# A nanobody against an Aphanomyces PX domain-containing protein

The surface this nanobody covers is a patch of helices and adjoining loops on a PX domain-containing protein from Aphanomyces, with hydrophobic and charged side chains close together.

Target sequence: MQLPLVSVPCSPIVDMPHHPVKDITSITDATCCVRGTCLSKSYHGLFPSVEIGFDIRVEHPSDSWVVRCTLRDVDTLHHNLRQNISDRSFHEDISRLLCPKLPLFHRRDMLVIKGLCVDLDHYVDELVKLCHRFTTKKRTADTDTVLVEGYLRAFLTANATTPI

Starting nanobody: QVQLVETGGGLVQPGGSLRLSCTASGFIFEYFAMHWVRQAPGKGLEWLSSIGGLIGKPSYADSVKGRFTISRDNAKNTLYLQMNSLQPDDTAVYFCARAASPFRPRELAYWGQGTQVTVSS

Predicted structure:
Amino acid sequence: MQLPLVSVPCSPIVDMPHHPVKDITSITDATCCVRGTCLSKSYHGLFPSVEIGFDIRVEHPSDSWVVRCTLRDVDTLHHNLRQNISDRSFHEDISRLLCPKLPLFHRRDMLVIKGLCVDLDHYVDELVKLCHRFTTKKRTADTDTVLVEGYLRAFLTANATTPI
Amino acid sequence: QVQLVETGGGLVQPGGSLRLSCTASGFIFEYFAMHWVRQAPGKGLEWLSSIGGLIGKPSYADSVKGRFTISRDNAKNTLYLQMNSLQPDDTAVYFCARAASPFRPRELAYWGQGTQVTVSS
Repeated sequence: MQLPLVSVPCSPIVDMPHHPVKDITSITDATCCVRGTCLSKSYHGLFPSVEIGFDIRVEHPSDSWVVRCTLRDVDTLHHNLRQNISDRSFHEDISRLLCPKLPLFHRRDMLVIKGLCVDLDHYVDELVKLCHRFTTKKRTADTDTVLVEGYLRAFLTANATTPI
Repeated sequence: QVQLVETGGGLVQPGGSLRLSCTASGFIFEYFAMHWVRQAPGKGLEWLSSIGGLIGKPSYADSVKGRFTISRDNAKNTLYLQMNSLQPDDTAVYFCARAASPFRPRELAYWGQGTQVTVSS
């Protein structure tokens, strides 16, 4: 059980406007690149804190947008895909991807952050490709296909913003 | 803009029941874990229940397990809390809260204004 000690008002955190993403094609047709970093609010433990976030430019045949995430979001996505998709070959494939991790030290060092951007860029590219192969090889949509599409769609669209 | 609006609070006698609703807007409701939290007069915040977005089972604090039921209707963008066997100790302002992101379900980033529940003779 986790209770915040500080009252947090319900208000928008992000300056950029929300971008409703079109929903008629597979999200796995998108391509992604890391465009930069940002500061992201975190409500970890008893107090709000700030951590490094990453801006991902998403290009889909029908639309383009920017999504903001943290490496904790990426880690949780990776874990959920690994744990909740029952297909054995998918589990093996996702386990081979090198999920970027925050280092124990020098988390704010510019070279470390640049390296994380490169690692995240590669990871997201490979993840989307893996998900695309998995969902397009199935003859019929099943629970795993729906979950993979759903997880990736939530990651890439839930807090999408209009690119400037 | 994320908005959460709680309704359904009121005065109820001990042993009674009440159903709270939380109407959500400004985000894709089905992707986010949602939570109920209460604050009794003069007390801190008490987490009561959570329900996951894409995946996740309902979970409950021991103090309400068996009496309260969380549910959601994604078509209506609405979160519910069915409260049974209410006692005076359940008197509080009840808040609906949304997770910070689909993948940080335990970080409560957005809150409604709350609805008052009073259990008394």

All structures and outcomes here are computed predictions, not measurements. Numbering runs sequentially along each chain, without an antibody scheme. Substitutions are always in the binder, and each mutant is compared with its parent, the best design so far.

## CDR3 and CDR2 on the helices

Q: In the binder's CDR3, Ser101 hydrogen-bonds to target Asp73, Phe103 nestles among target residues including Thr76, Leu77 and Phe155, and Tyr110 touches target Ser11. What does S101M+F103I+Y110I do?

A: It ranks far worse and cannot be placed reliably. Losing the hydrogen bond or either ring could be responsible.

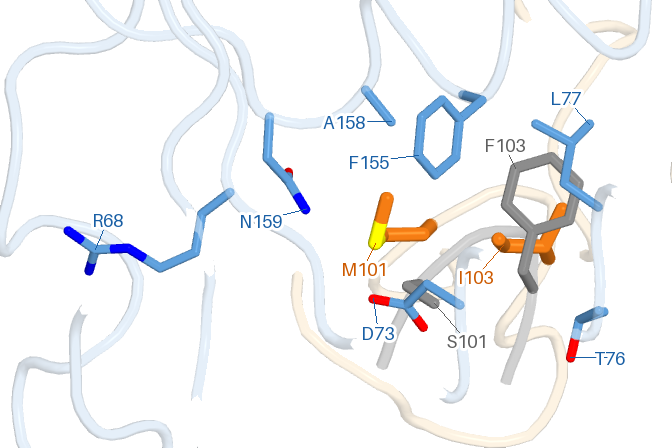
F103I and S101M near target Asp73, Leu77 and Phe155, with old side chains gray, new ones orange and target residues blue. Only one of the repeated predictions is pictured each time, with dashes for its possible hydrogen bonds; the description keeps to bonds found in a majority of the models.

Q: In CDR2, Leu54 touches target Tyr151, while Gly56 has no steady partner. CDR3's Arg104 forms a salt bridge with target Asp73 and lies against target Arg72. How does L54I+G56P+R104Q fare?

A: It ranks better and becomes the parent. Gln104 hydrogen-bonds to target Arg72 and Asp73, Ile54 keeps the Tyr151 contact, and Pro56 stays clear, while binder Ile55 loses touch with target Tyr151. Relieving repulsion between the arginines plausibly helps, though that substitution is not isolated.

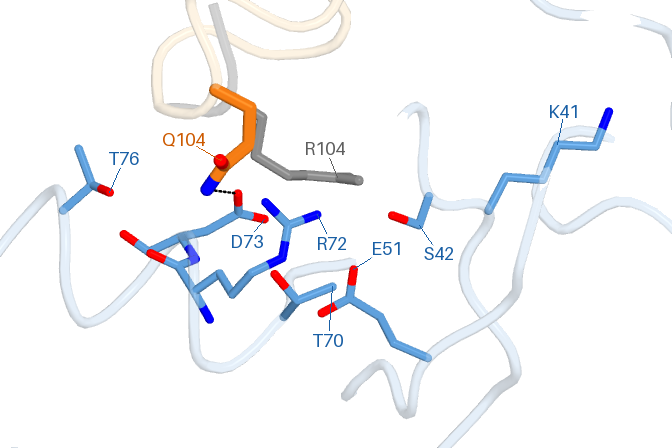
R104Q beside target Arg72 and Asp73.

Q: CDR3's Ala100 rests on target Tyr43, and Ser101 bonds to target Asp73. What follows from A100V+S101R?

A: Predicted binding is far weaker, with no dependable pose. The larger side chains may crowd the loop.

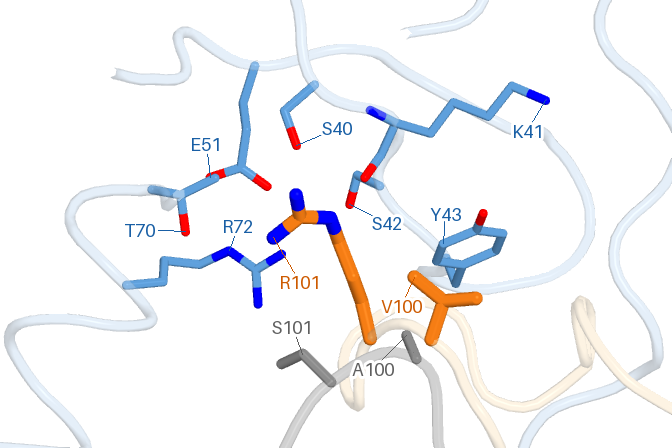
S101R and A100V laid onto the parent's pose, near target Tyr43 and Arg72.

Q: Binder Pro102 lies against target Ala154 and Ala158, next to where Phe103 meets the helices. What about P102Y+F103T?

A: The mutant is far inferior by the score, and its placement is uncertain. Small, polar threonine probably cannot replace the ring's packing, and removing proline may loosen the loop.

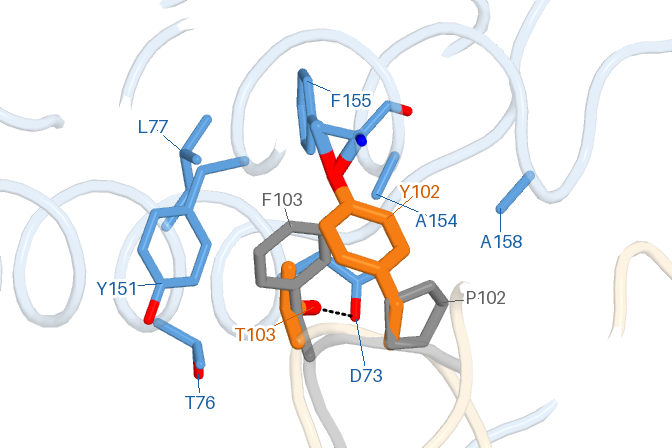
F103T and P102Y near target Leu77, Ala154 and Phe155.

Q: CDR3's Glu107 forms a salt bridge with target Arg72, while Ala100 and Ser101 meet target Tyr43 and Asp73, respectively. Where does A100W+S101Q+E107N land?

A: It ranks far worse, without a trustworthy structure. Neutral asparagine cannot keep the salt bridge, and the bulk added at 100 and 101 may compound that loss.

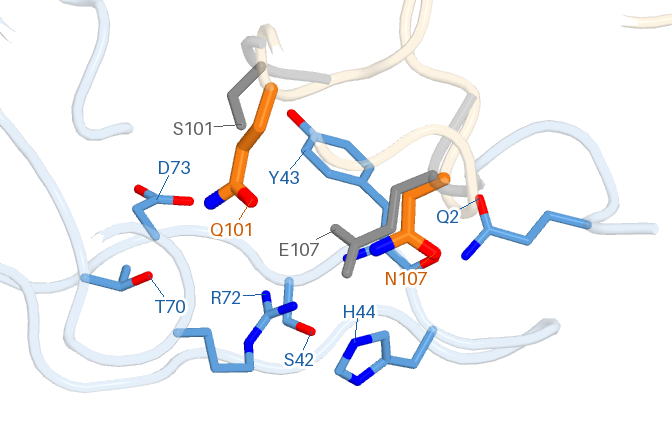
E107N and S101Q laid onto the parent's pose, near target Tyr43, Arg72 and Asp73.

## CDR1 and its neighboring loops

Q: CDR1's Tyr31 covers target Arg153, Ala154 and Ala158. CDR2's Ile55 touches target Asn84, and CDR3's Arg106 grazes target Gln2. What does Y31G+I55K+R106Y bring?

A: Predicted binding is much weaker, and the contacts are unresolved. Glycine leaves no side chain to cover that patch, which is one possible cause.

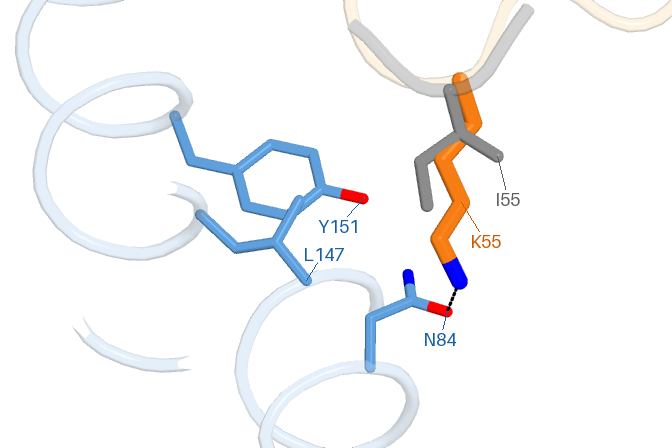
I55K near target Asn84, Leu147 and Tyr151.

Q: In CDR1, Ile28 brushes target Thr157 and Phe32 rests on target Ala158. Binder Phe103 still sits against the helices. How does I28F+F32H+F103V compare?

A: By the score it is far inferior, and no reliable pose emerges. Valine is hydrophobic but perhaps too short to replace phenylalanine, although the CDR1 substitutions may also cost something.

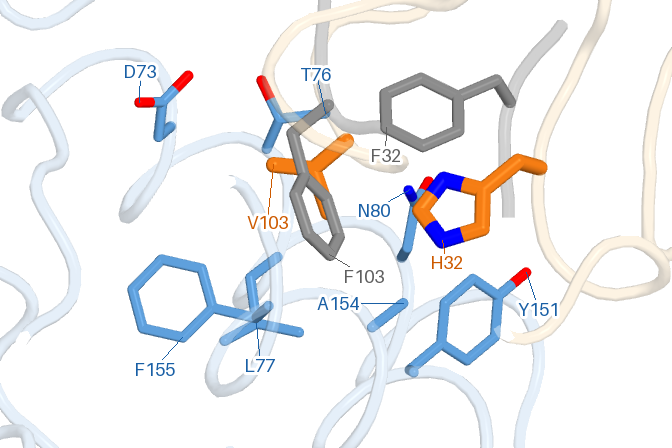
F103V and F32H, with target Thr76, Leu77 and Phe155.

Q: Binder Phe32 contacts target Ala158, while CDR3's Ala99 has no lasting contact. What happens with F32Y+A99S?

A: Predicted binding is stronger, and both substitutions carry forward. Tyr32 only skims target Ala158 and Asn159, and Ser99 finds no steady partner, so the contacts do not explain the gain.

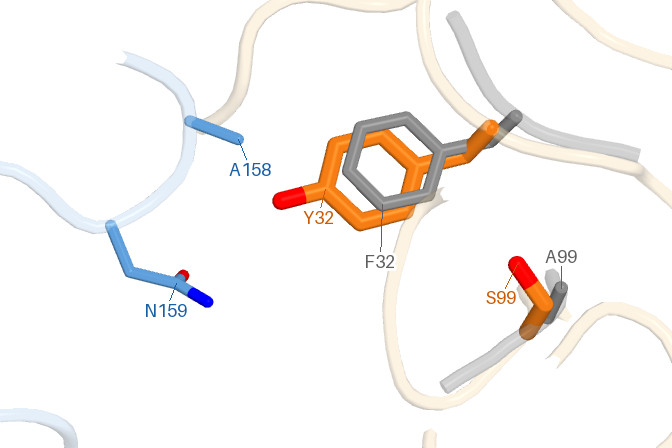
F32Y and A99S, with target Ala158 and Asn159.

Q: Binder Pro102 still meets target Ala154 and Ala158, and Phe103 touches target Asp73 as well as Leu77 and Phe155. What comes of P102A+F103R?

A: It ranks far worse and has no convincing placement. Despite the nearby aspartate, arginine would probably bring its charge into hydrophobic surroundings, and alanine gives up proline's rigidity.

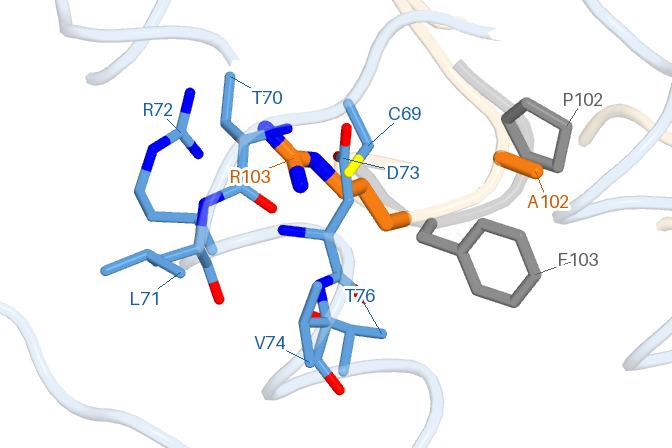
F103R and P102A laid onto the parent's pose, near target Arg72, Asp73 and Thr76.

Q: Binder Tyr31, now hydrogen-bonded to target Thr157, shares the target's Ala154 and Ala158 with Pro102. Binder Tyr110 touches target Pro12. How does Y31L+P102Y+Y110F do?

A: This mutant is far inferior by the score, with its pose in doubt. Leucine lacks tyrosine's ring and hydroxyl, and a large ring may not fit where proline sits.

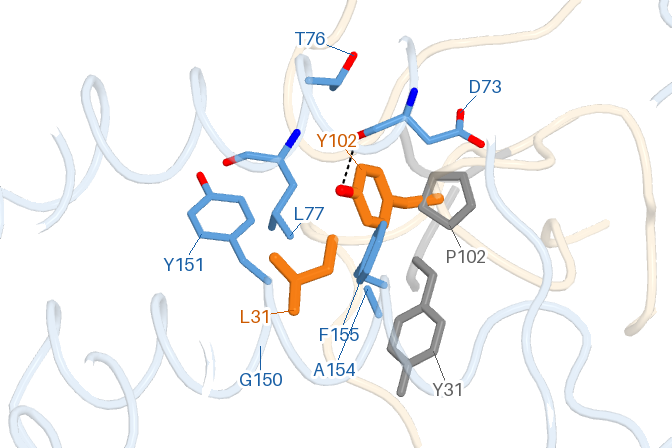
P102Y and Y31L near target Tyr151, Ala154 and Phe155.

Q: Neither CDR1's Ile28 nor CDR3's Pro105 steadily touches the target in this parent. What does I28S+P105E change?

A: It ranks better and becomes the parent. Ser28 grazes target His18, Thr157 and Ala158, while Glu105 has no steady contact. The pose shifts: binder Tyr32 settles against target Ala158 and hydrogen-bonds to its backbone, Ile54 reaches target Ala154, and Ile55 leaves target Asn84. The benefit may therefore be indirect, arising from how the binder sits.

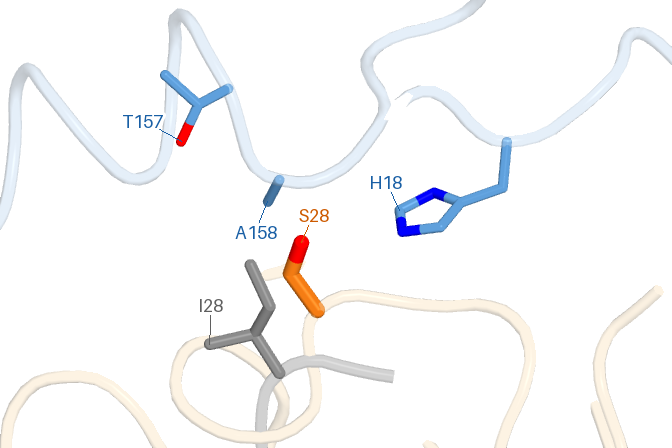
I28S near target His18, Thr157 and Ala158.

Q: CDR1's Phe27 lightly touches target His18, and CDR2's Ile54 lies on target Tyr151 and Ala154. What is the effect of F27Y+I54D?

A: Predicted binding is far weaker, and the complex cannot be modelled reliably. Aspartate would likely shed water against this largely nonpolar patch without gaining a charged partner.

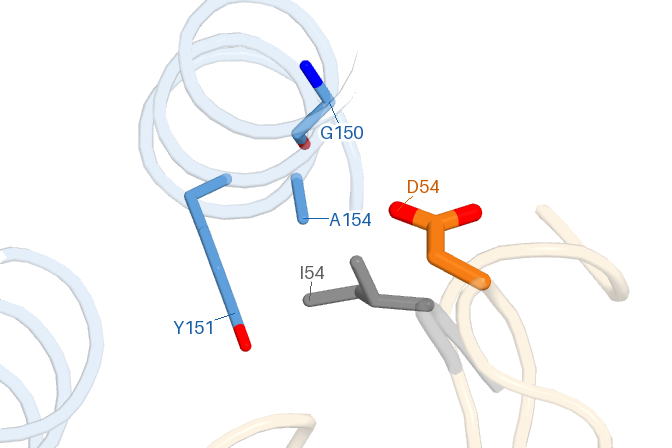
I54D laid onto the parent's pose, near target Gly150, Tyr151 and Ala154.

## CDR3 around target Asp73

Q: Binder Pro102 contacts target Ala154 and Ala158, and Phe103 contacts target Asp73, Thr76, Leu77, Ala154 and Phe155. How does P102L+F103I rank?

A: It ranks far worse, with no settled pose. Both replacements are hydrophobic, which suggests that shape matters here too.

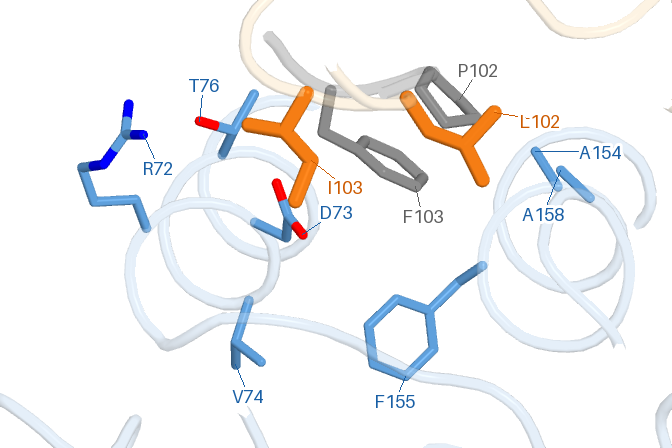
F103I and P102L laid onto the parent's pose, near target Thr76, Ala154 and Phe155.

Q: Binder Ser101 hydrogen-bonds to target Asp73, and Leu108 brushes target Tyr43. What about S101H+L108V?

A: It is inferior by the score, so the parent stays. His101 keeps the bond and presses against Asp73, while Val108 still brushes Tyr43. The pose shifts, and binder Phe103 trades target Asp73 for Tyr151. Histidine's bulk may be nudging the loop aside.

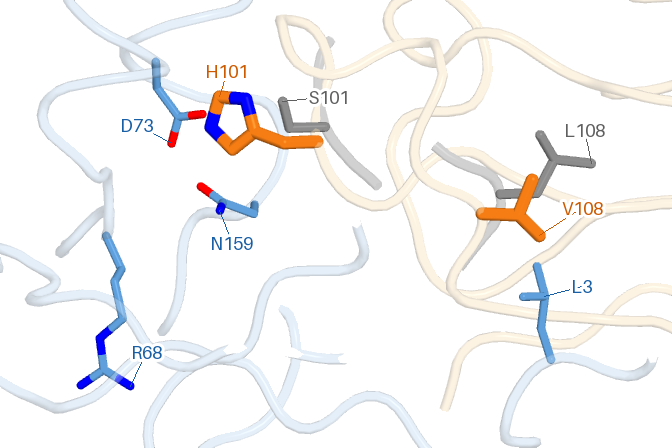
S101H and L108V, with target Arg68, Asp73 and Asn159.

Q: Binder Ser28 skims target His18, Thr157 and Ala158, while Phe103 lies against target Leu77, Phe155 and their neighbors. What does S28A+F103Y do?

A: Predicted binding is far weaker. Tyr103 keeps the ring's contacts and adds hydrogen bonds to the backbone of target Tyr151 and Phe155, and binder Tyr32 gains one to target Asn159. However, Pro102 loses target Ala154, and Ala28 loses target Thr157. These contacts do not readily explain so large a drop; burying a hydroxyl may cost more than its bonds return.

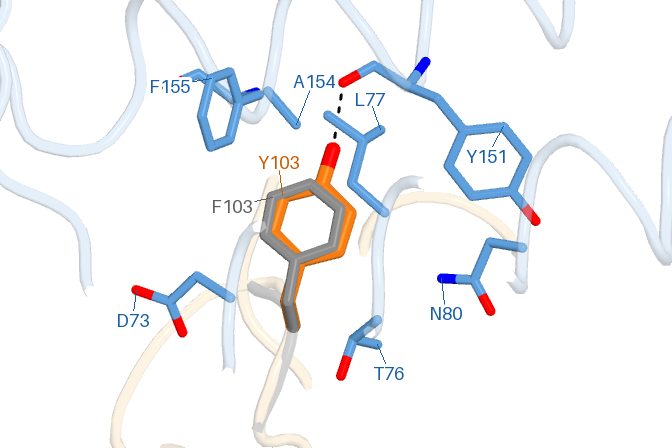
F103Y among target Leu77, Tyr151 and Phe155.

Q: Binder Ala100 now only grazes target Tyr43, and Gln104 hydrogen-bonds to target Arg72 and Asp73. How does A100P+Q104R fare?

A: It ranks far worse. Arg104 makes salt bridges with target Glu51 and Asp73 but sits close to the positive Arg72. Pro100 meets target Ser42, and binder Ala109 loses target Tyr43. Repulsion would fit the earlier gain with R104Q, though proline may also distort the loop.

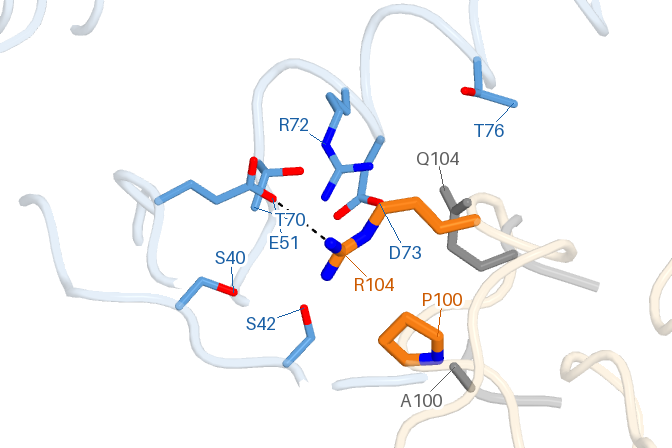
Q104R and A100P near target Ser42, Glu51, Arg72 and Asp73.

## The whole interface

The best design carries L54I+G56P+R104Q, F32Y+A99S and I28S+P105E. It ranks far better than the start, and its interface is predicted with confidence.

Final sequence: QVQLVETGGGLVQPGGSLRLSCTASGFSFEYYAMHWVRQAPGKGLEWLSSIGGIIPKPSYADSVKGRFTISRDNAKNTLYLQMNSLQPDDTAVYFCARSASPFQERELAYWGQGTQVTVSS

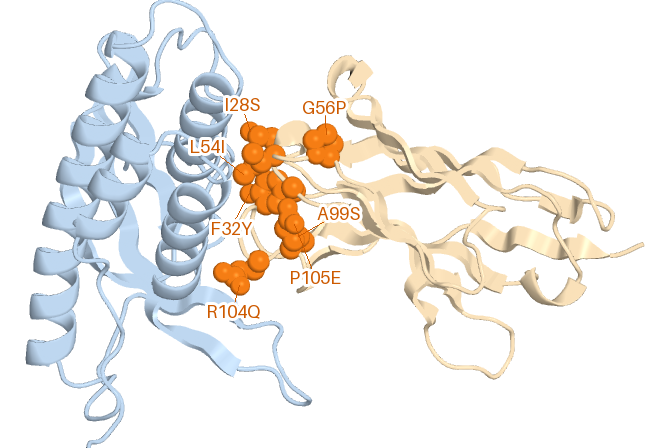
The final complex, with the target pale blue, the binder pale orange and side chains that differ from the start as orange spheres.

Because every mutant combines substitutions, the preferences at single positions are inferences. In CDR3, the predictions favor a small hydrogen-bonding Ser101 facing target Asp73, a compact Pro102 on target Ala154 and Ala158, and the plain aromatic ring of Phe103 against target Leu77 and Phe155. Beside target Arg72, they favor neutral, polar Gln104 and acidic Glu107.

Around that center, they favor aromatic Tyr31 and Tyr32 near target Ala158, and hydrophobic Ile54 and Ile55 on target Tyr151 and Leu147, respectively. Positions with little direct contact, such as 28, 56, 99 and 105, offer room for change.

The predictions argue against replacing Pro102 or Phe103, even with similar residues, and against enlarging positions 100 and 101. They also disfavor a negative charge at 54 or a positive one at 104. Extra hydrogen bonds or salt bridges alone do not ensure stronger predicted binding.